The target, a nuclear transport factor 2 family protein from Kangiella (possibly a single domain of it): MSKTELSELKLNQLTPEQRLKITQDIVDDLVRALNVGNYSLVWRYFSDEFTKTMGAAEFSSLHQKVTNQYQKLRVQEQTSSRLKDGNLFEQWLISTDSSQTLSLSLELTAVKEFLVIENLSLDKA

The starting nanobody: DVQLQESGGGLVQAGGSLRLSCAASGSILGFLVVGWWRQAPGKEREFVARIIHRHVITLADSVKGRFTISIDSAENTLALQMNRLKPEDTAVYYCFAAIRRRYWGQGTQVTVSS

The target's site combined a helical stretch around Ile22 and Asp25, a patch running from Trp43 to Asp48, and a segment from Glu113 to Leu115, with Ser7 near the N-terminus. Residues are numbered sequentially along each chain, without an antibody scheme. Every structure and outcome here was computed, and none was measured in a laboratory. Each variant was built on the best design so far, the parent, and replaced it only if it ranked higher.

The first variant was R50Y/A98Y/R100H. In CDR2, Arg50 had hydrogen-bonded to the target's Ser7 backbone. In CDR3, Ala98 had touched target Phe114, while Arg100 had engaged target Trp43, the Phe46 backbone and Asp48. Of the two, the parent was the better predicted binder. The variant had no reliable pose, and mostly uncharged histidine may have forfeited the Asp48 salt bridge.

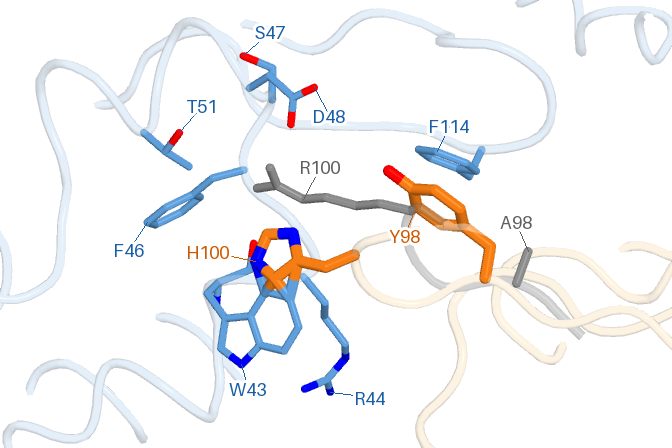
R100H and A98Y near target Trp43, Asp48 and Phe114, with old side chains gray, new ones orange and target residues blue. Dashes in these pictures mark polar contacts in a single prediction; some don't hold up in repeat predictions, and the text doesn't count them.

In V33P/I52V, Val33 of CDR1 had rested on target Glu113 and Phe114, and Ile52 of CDR2 had grazed target Leu9 and Glu113. Benchmarked against the parent, the variant ranked lower for predicted binding. Its placement was uncertain, perhaps because proline distorted the CDR1 backbone.

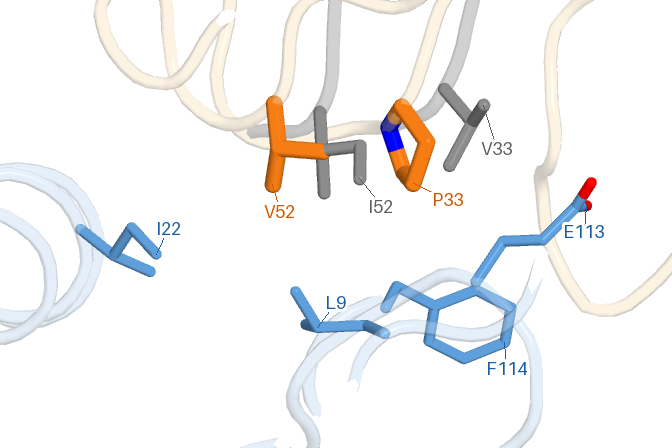
V33P and I52V near target Leu9, Glu113 and Phe114.

A98G/R100K changed the alanine against target Phe114 and the arginine paired with target Asp48. The predicted effect on affinity was beneficial, and this became the parent. Gly98 only brushed Phe114. Lys100 kept the salt bridge, lay against target Trp43 and Arg44, and hydrogen-bonded to the Trp43 and Phe46 backbones. Binder Arg54 also gained a hydrogen bond to target Tyr45. Less bulk may have let CDR3 settle closer, though neither edit was tested alone.

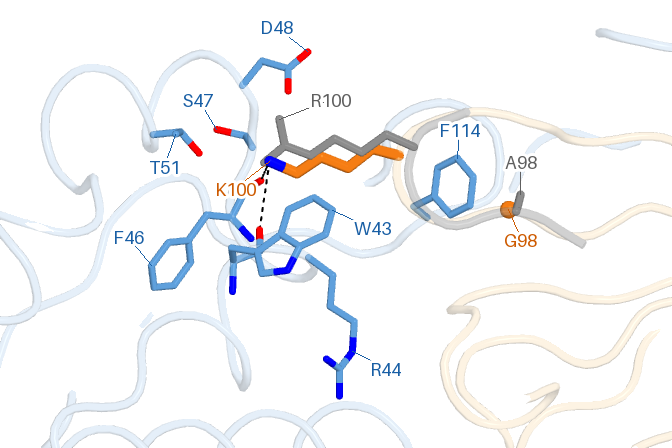
R100K and A98G near target Trp43, Phe46, Asp48 and Phe114.

V33P/V56F/I99T altered Val33, on target Glu113 and Phe114, Val56, on target Gln18 and Ile22, and Ile99, on target Trp43 and Arg44. Modelled binding deteriorated sharply, with no dependable pose. Proline was again a suspect, but so were a crowding phenylalanine and a polar threonine.

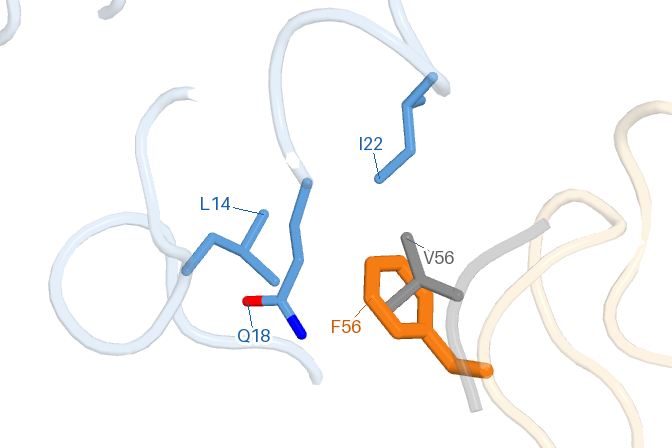
V56F near target Leu14, Gln18 and Ile22.

In L32Y/I99L, Leu32 of CDR1 had nestled among target Arg44, Tyr45 and Phe114, and Ile99 had met target Trp43 and Arg44. The parent was by far the better predicted binder of the two. The variant could not be placed reliably, possibly because tyrosine overfilled the leucine's niche.

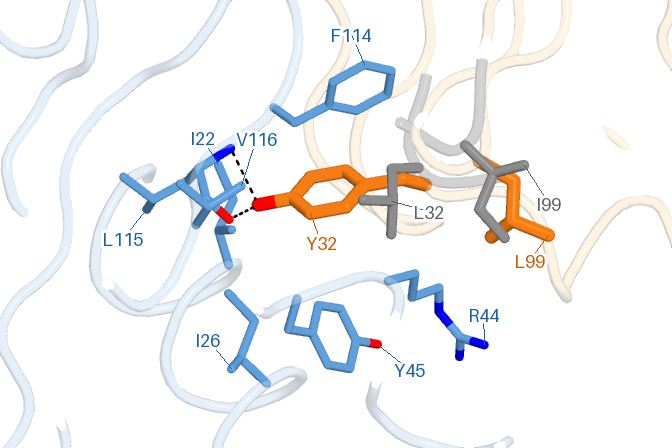
L32Y and I99L near target Arg44, Tyr45 and Phe114.

H53F/H55Y/K100R replaced both CDR2 histidines and the lysine paired with target Asp48. His53 had contacted target Ile22, Tyr45 and Leu115, and His55 target Lys21 and Asp25. The variant ranked below the parent for predicted binding. Tyr55 preserved its predecessor's contacts, but Phe53, despite reaching target Ile26, lost a hydrogen bond to the Leu115 backbone. Arg100 kept the salt bridge without lysine's backbone bonds, and binder Arg54 let go of target Asp29 and Tyr45. Extra packing apparently did not repay the polar losses.

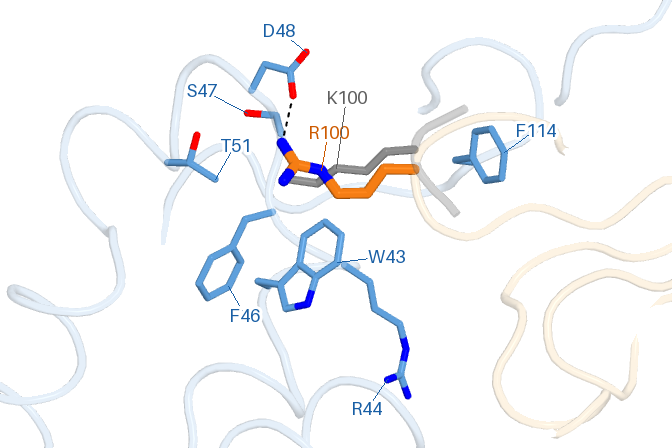
K100R near target Trp43, Phe46 and Asp48.

V33T/K100A put a hydroxyl where Val33 had met target Phe114 and removed the amine that had bound target Asp48. The expected effect on affinity was strongly detrimental, and no clear pose emerged. Alanine could supply neither lysine's salt bridge nor its hydrogen bonds, a plausible cause.

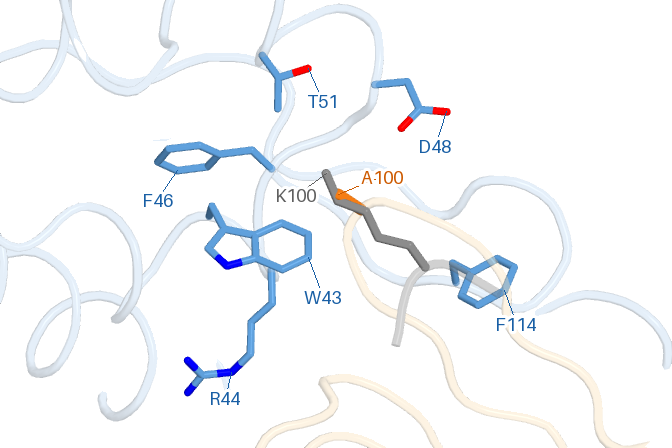
K100A near target Trp43, Phe46 and Asp48.

In R54Y/G98L, Arg54 had formed salt bridges with target Asp25 and Asp29, though it also sat near the like-charged target Arg44. Gly98 had skimmed target Phe114. Predicted binding fell far below the parent's. The pose was unresolved, but lost charge pairing or added bulk at 98 could explain the fall.

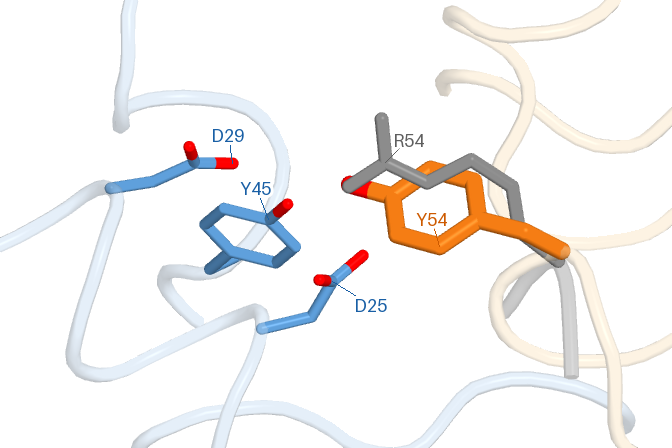
R54Y laid onto the parent's pose, near target Asp25, Asp29 and Tyr45.

K100A/R102A removed two CDR3 salt bridges, from Lys100 to target Asp48 and from Arg102 to target Glu113. Of the two designs, the parent was predicted to bind much better. The variant found no consistent position, suggesting that CDR3 relied on at least one of these charges.

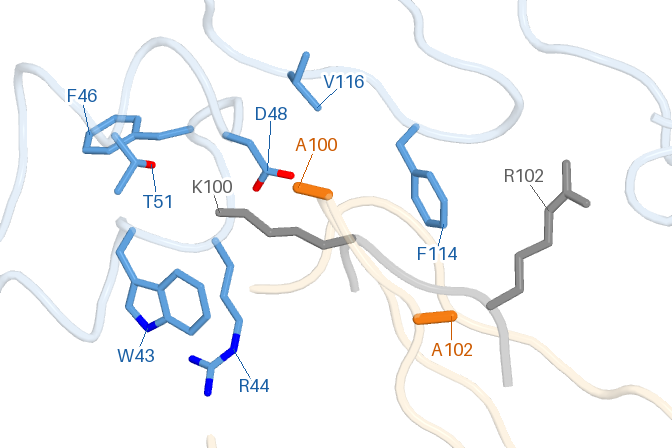
K100A and R102A near target Trp43, Asp48 and Phe114.

V56Q/G98H changed the valine on target Gln18 and Ile22 and the glycine beside target Phe114. Against the parent, it ranked far lower for predicted binding. No trustworthy pose resulted. Glutamine may have suited a largely nonpolar patch poorly, or histidine may have lacked room.

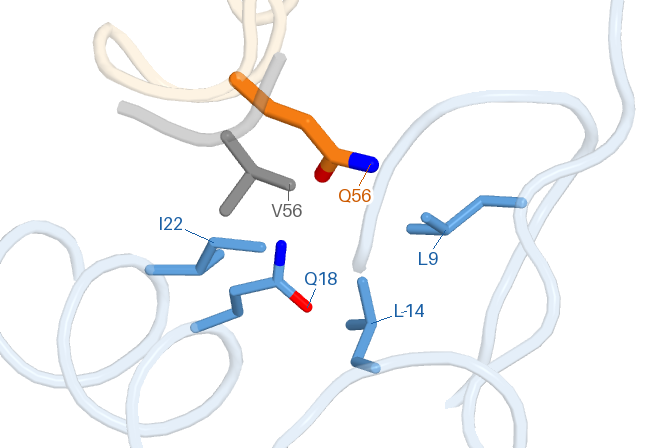
V56Q near target Leu14, Gln18 and Ile22.

I52V/K100E shortened the isoleucine touching target Leu9 and reversed the charge facing target Asp48. The computed effect on affinity was detrimental. The pose was uncertain, but repulsion between glutamate and aspartate was a likely contributor.

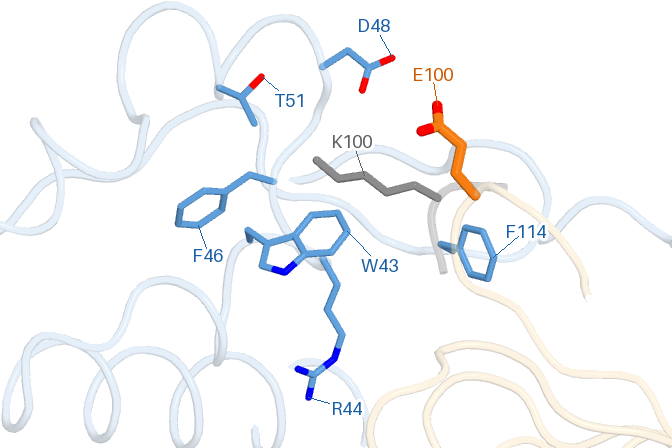
K100E near target Trp43, Phe46 and Asp48.

In V33I/R101L, Val33 had lain on target Glu113 and Phe114, and Arg101 had made only glancing contact with Phe114. Modelled binding deteriorated relative to the parent. Ile33 kept both partners, Leu101 made no lasting contact, and binder His53 slipped off target Tyr45. The larger residue at 33 may have nudged its neighbours, though the contacts gave no clear explanation.

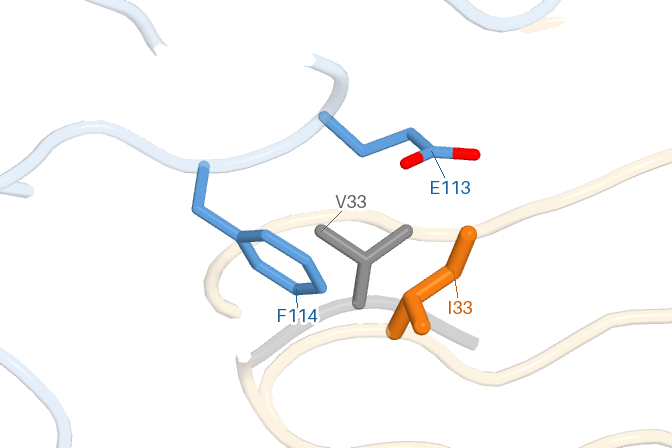
V33I near target Glu113 and Phe114.

V33M/K100L lengthened the side chain against target Glu113 and Phe114 and made the partner of target Asp48 nonpolar. Of the two, the parent was much the stronger predicted binder. The variant lacked a reliable pose. Leucine could not replace lysine's amine, and methionine may have been too long.

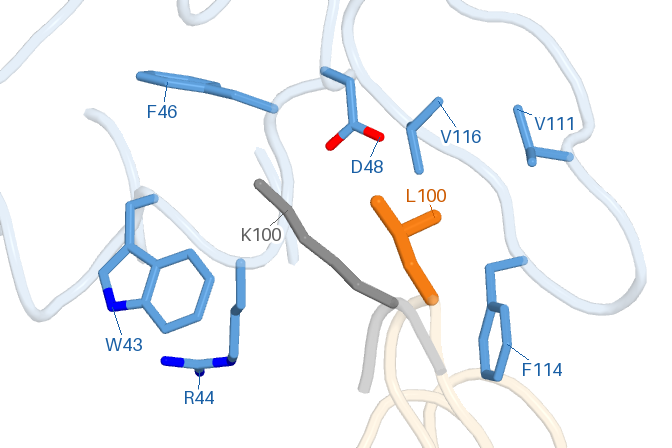
K100L near target Trp43, Phe46 and Asp48.

G30S/L32S/G98N introduced three polar residues. Gly30 had grazed target Arg44, Leu32 had sat among target Arg44, Tyr45 and Phe114, and Gly98 had brushed Phe114. The variant ranked lower than the parent for predicted binding and could not be positioned with confidence. Serine probably left the aromatic niche at 32 underfilled.

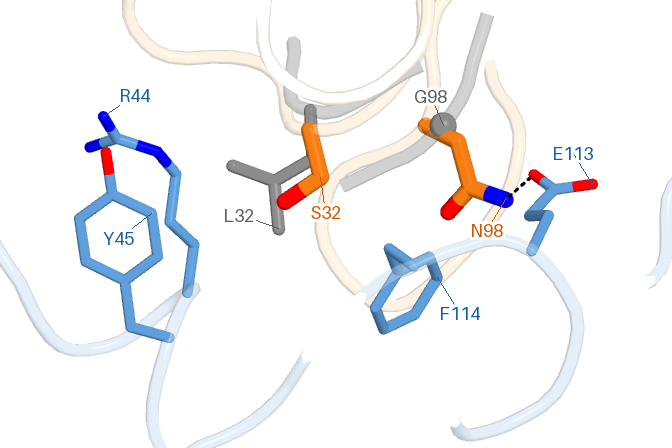
L32S and G98N near target Arg44, Tyr45 and Phe114.

L32E/R50Y replaced that same leucine and the arginine bonded to the target's Ser7 backbone. The predicted effect on affinity was detrimental, with no settled pose. Even with target Arg44 nearby, a carboxylate may have been costly to bury against two aromatic rings.

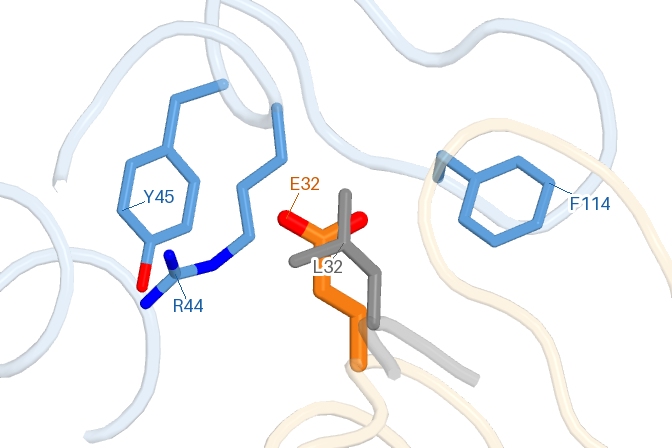
L32E near target Arg44, Tyr45 and Phe114.

V33A/I99M edited the valine on target Glu113 and Phe114 and the isoleucine on target Trp43 and Arg44. Modelled binding improved, and both edits were carried forward. Ala33 kept both partners, Met99 touched only Arg44, and the binder's framework Glu46 reached target Lys3. Binder Arg54 lost its bonds to target Asp29 and Tyr45, so these appeared dispensable. The contacts did not readily explain the gain, though shedding two branched side chains may have eased the fit.

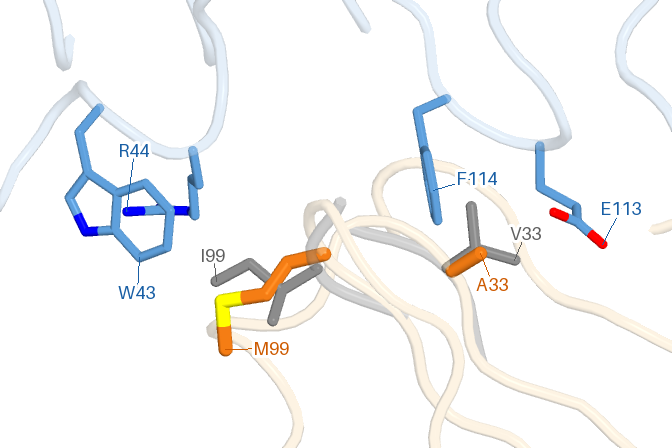
I99M and V33A near target Trp43, Arg44, Glu113 and Phe114.

In G30Y/R50Y/F96Y, the Gly30 backbone had hydrogen-bonded to target Arg44. Arg50 had bonded to the target's Ser7 and Glu8 backbones, and both it and Phe96 had touched target Glu113. Of the two, the variant was the better predicted binder, and it became the parent. Tyr30 kept the backbone bond, lay against Arg44, and added hydrogen bonds to target Trp43 and the Ser40 backbone. Tyr96 donated one to Glu113, while Tyr50 still covered Ser7 and Glu113 without arginine's bonds. The new hydrogen bonds plausibly helped, and the earlier losses involving R50Y may have come from its companion edits.

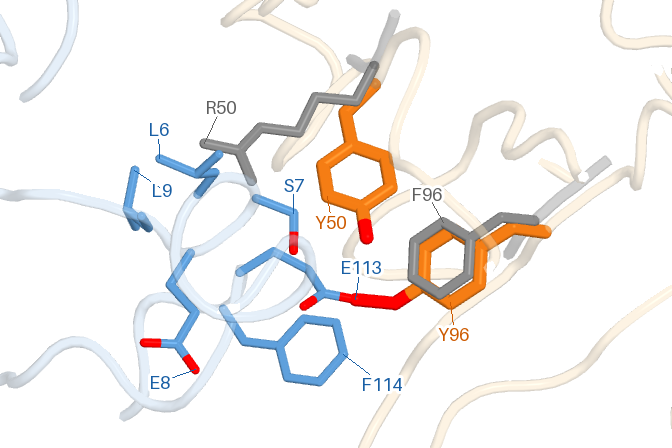
R50Y and F96Y near target Ser7, Glu8 and Glu113.

In Y30D/F31L, Tyr30 had engaged target Ser40, Trp43 and Arg44, whereas Phe31 had no persistent target contact. Benchmarked against the parent, the variant ranked lower for predicted binding. Asp30 retained only the backbone bond to Arg44, and Leu31 made no steady contact either. Losing the tyrosine's reach was the likelier cause, although Phe31 may have supported the loop.

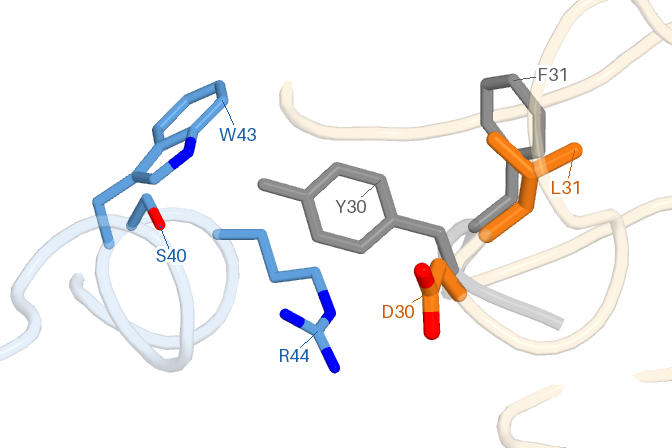
Y30D and F31L near target Ser40, Trp43 and Arg44.

R54P/G98E replaced the arginine paired with target Asp25 and the glycine next to target Phe114. The expected effect on affinity was severely detrimental, leaving no credible pose. Proline removed a charge and may have bent CDR2, while glutamate may have been crowded, like other large residues at 98.

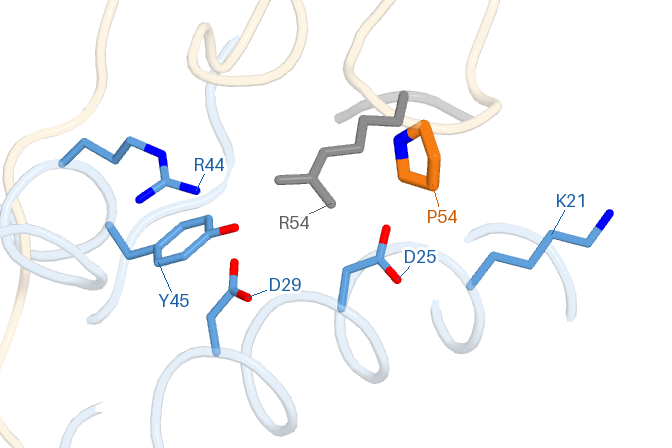
R54P laid onto the parent's pose, near target Asp25, Asp29 and Arg44.

The best design overall carried G30Y/V33A/R50Y/F96Y/A98G/I99M/R100K. It had a confidently modelled interface and was predicted to bind far better than the start.

Its sequence: DVQLQESGGGLVQAGGSLRLSCAASGSILYFLAVGWWRQAPGKEREFVAYIIHRHVITLADSVKGRFTISIDSAENTLALQMNRLKPEDTAVYYCYAGMKRRYWGQGTQVTVSS

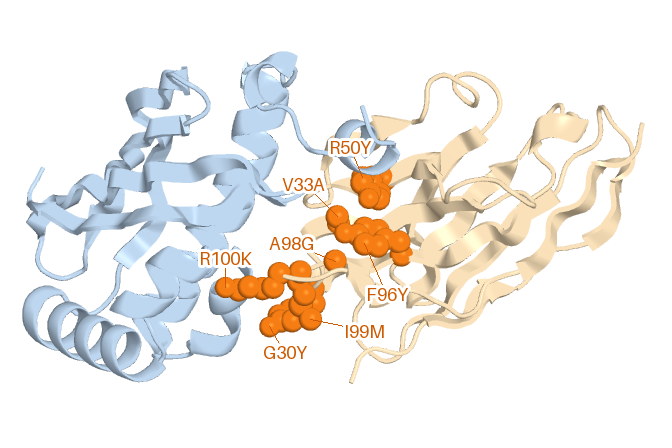
The final complex, with the target pale blue, the binder pale orange and side chains that differ from the start as orange spheres.

For this target, the predictions favored positive binder charges facing its acids: Lys100 at Asp48, Arg54 at Asp25 and Arg102 at Glu113. Lysine was the preferred residue at 100, where it also hydrogen-bonded to the target's Phe46 backbone and Thr51. Binder Leu32 and Val56 supplied moderate nonpolar bulk to the target's Tyr45–Phe114 niche and Ile22 patch, with Met99 along target Arg44. Binder His53 and His55 combined packing with hydrogen bonds, as did tyrosines at 30 and 96, and Tyr50 covered target Ser7. Beside target Phe114, the predictions favored small residues, alanine at 33 and glycine at 98.

They disfavored bulk at those two positions, proline at 33 or 54, polar or aromatic replacements at 32 and 56, and neutral or acidic residues at 100. Because every variant combined edits, each of these preferences remained an inference.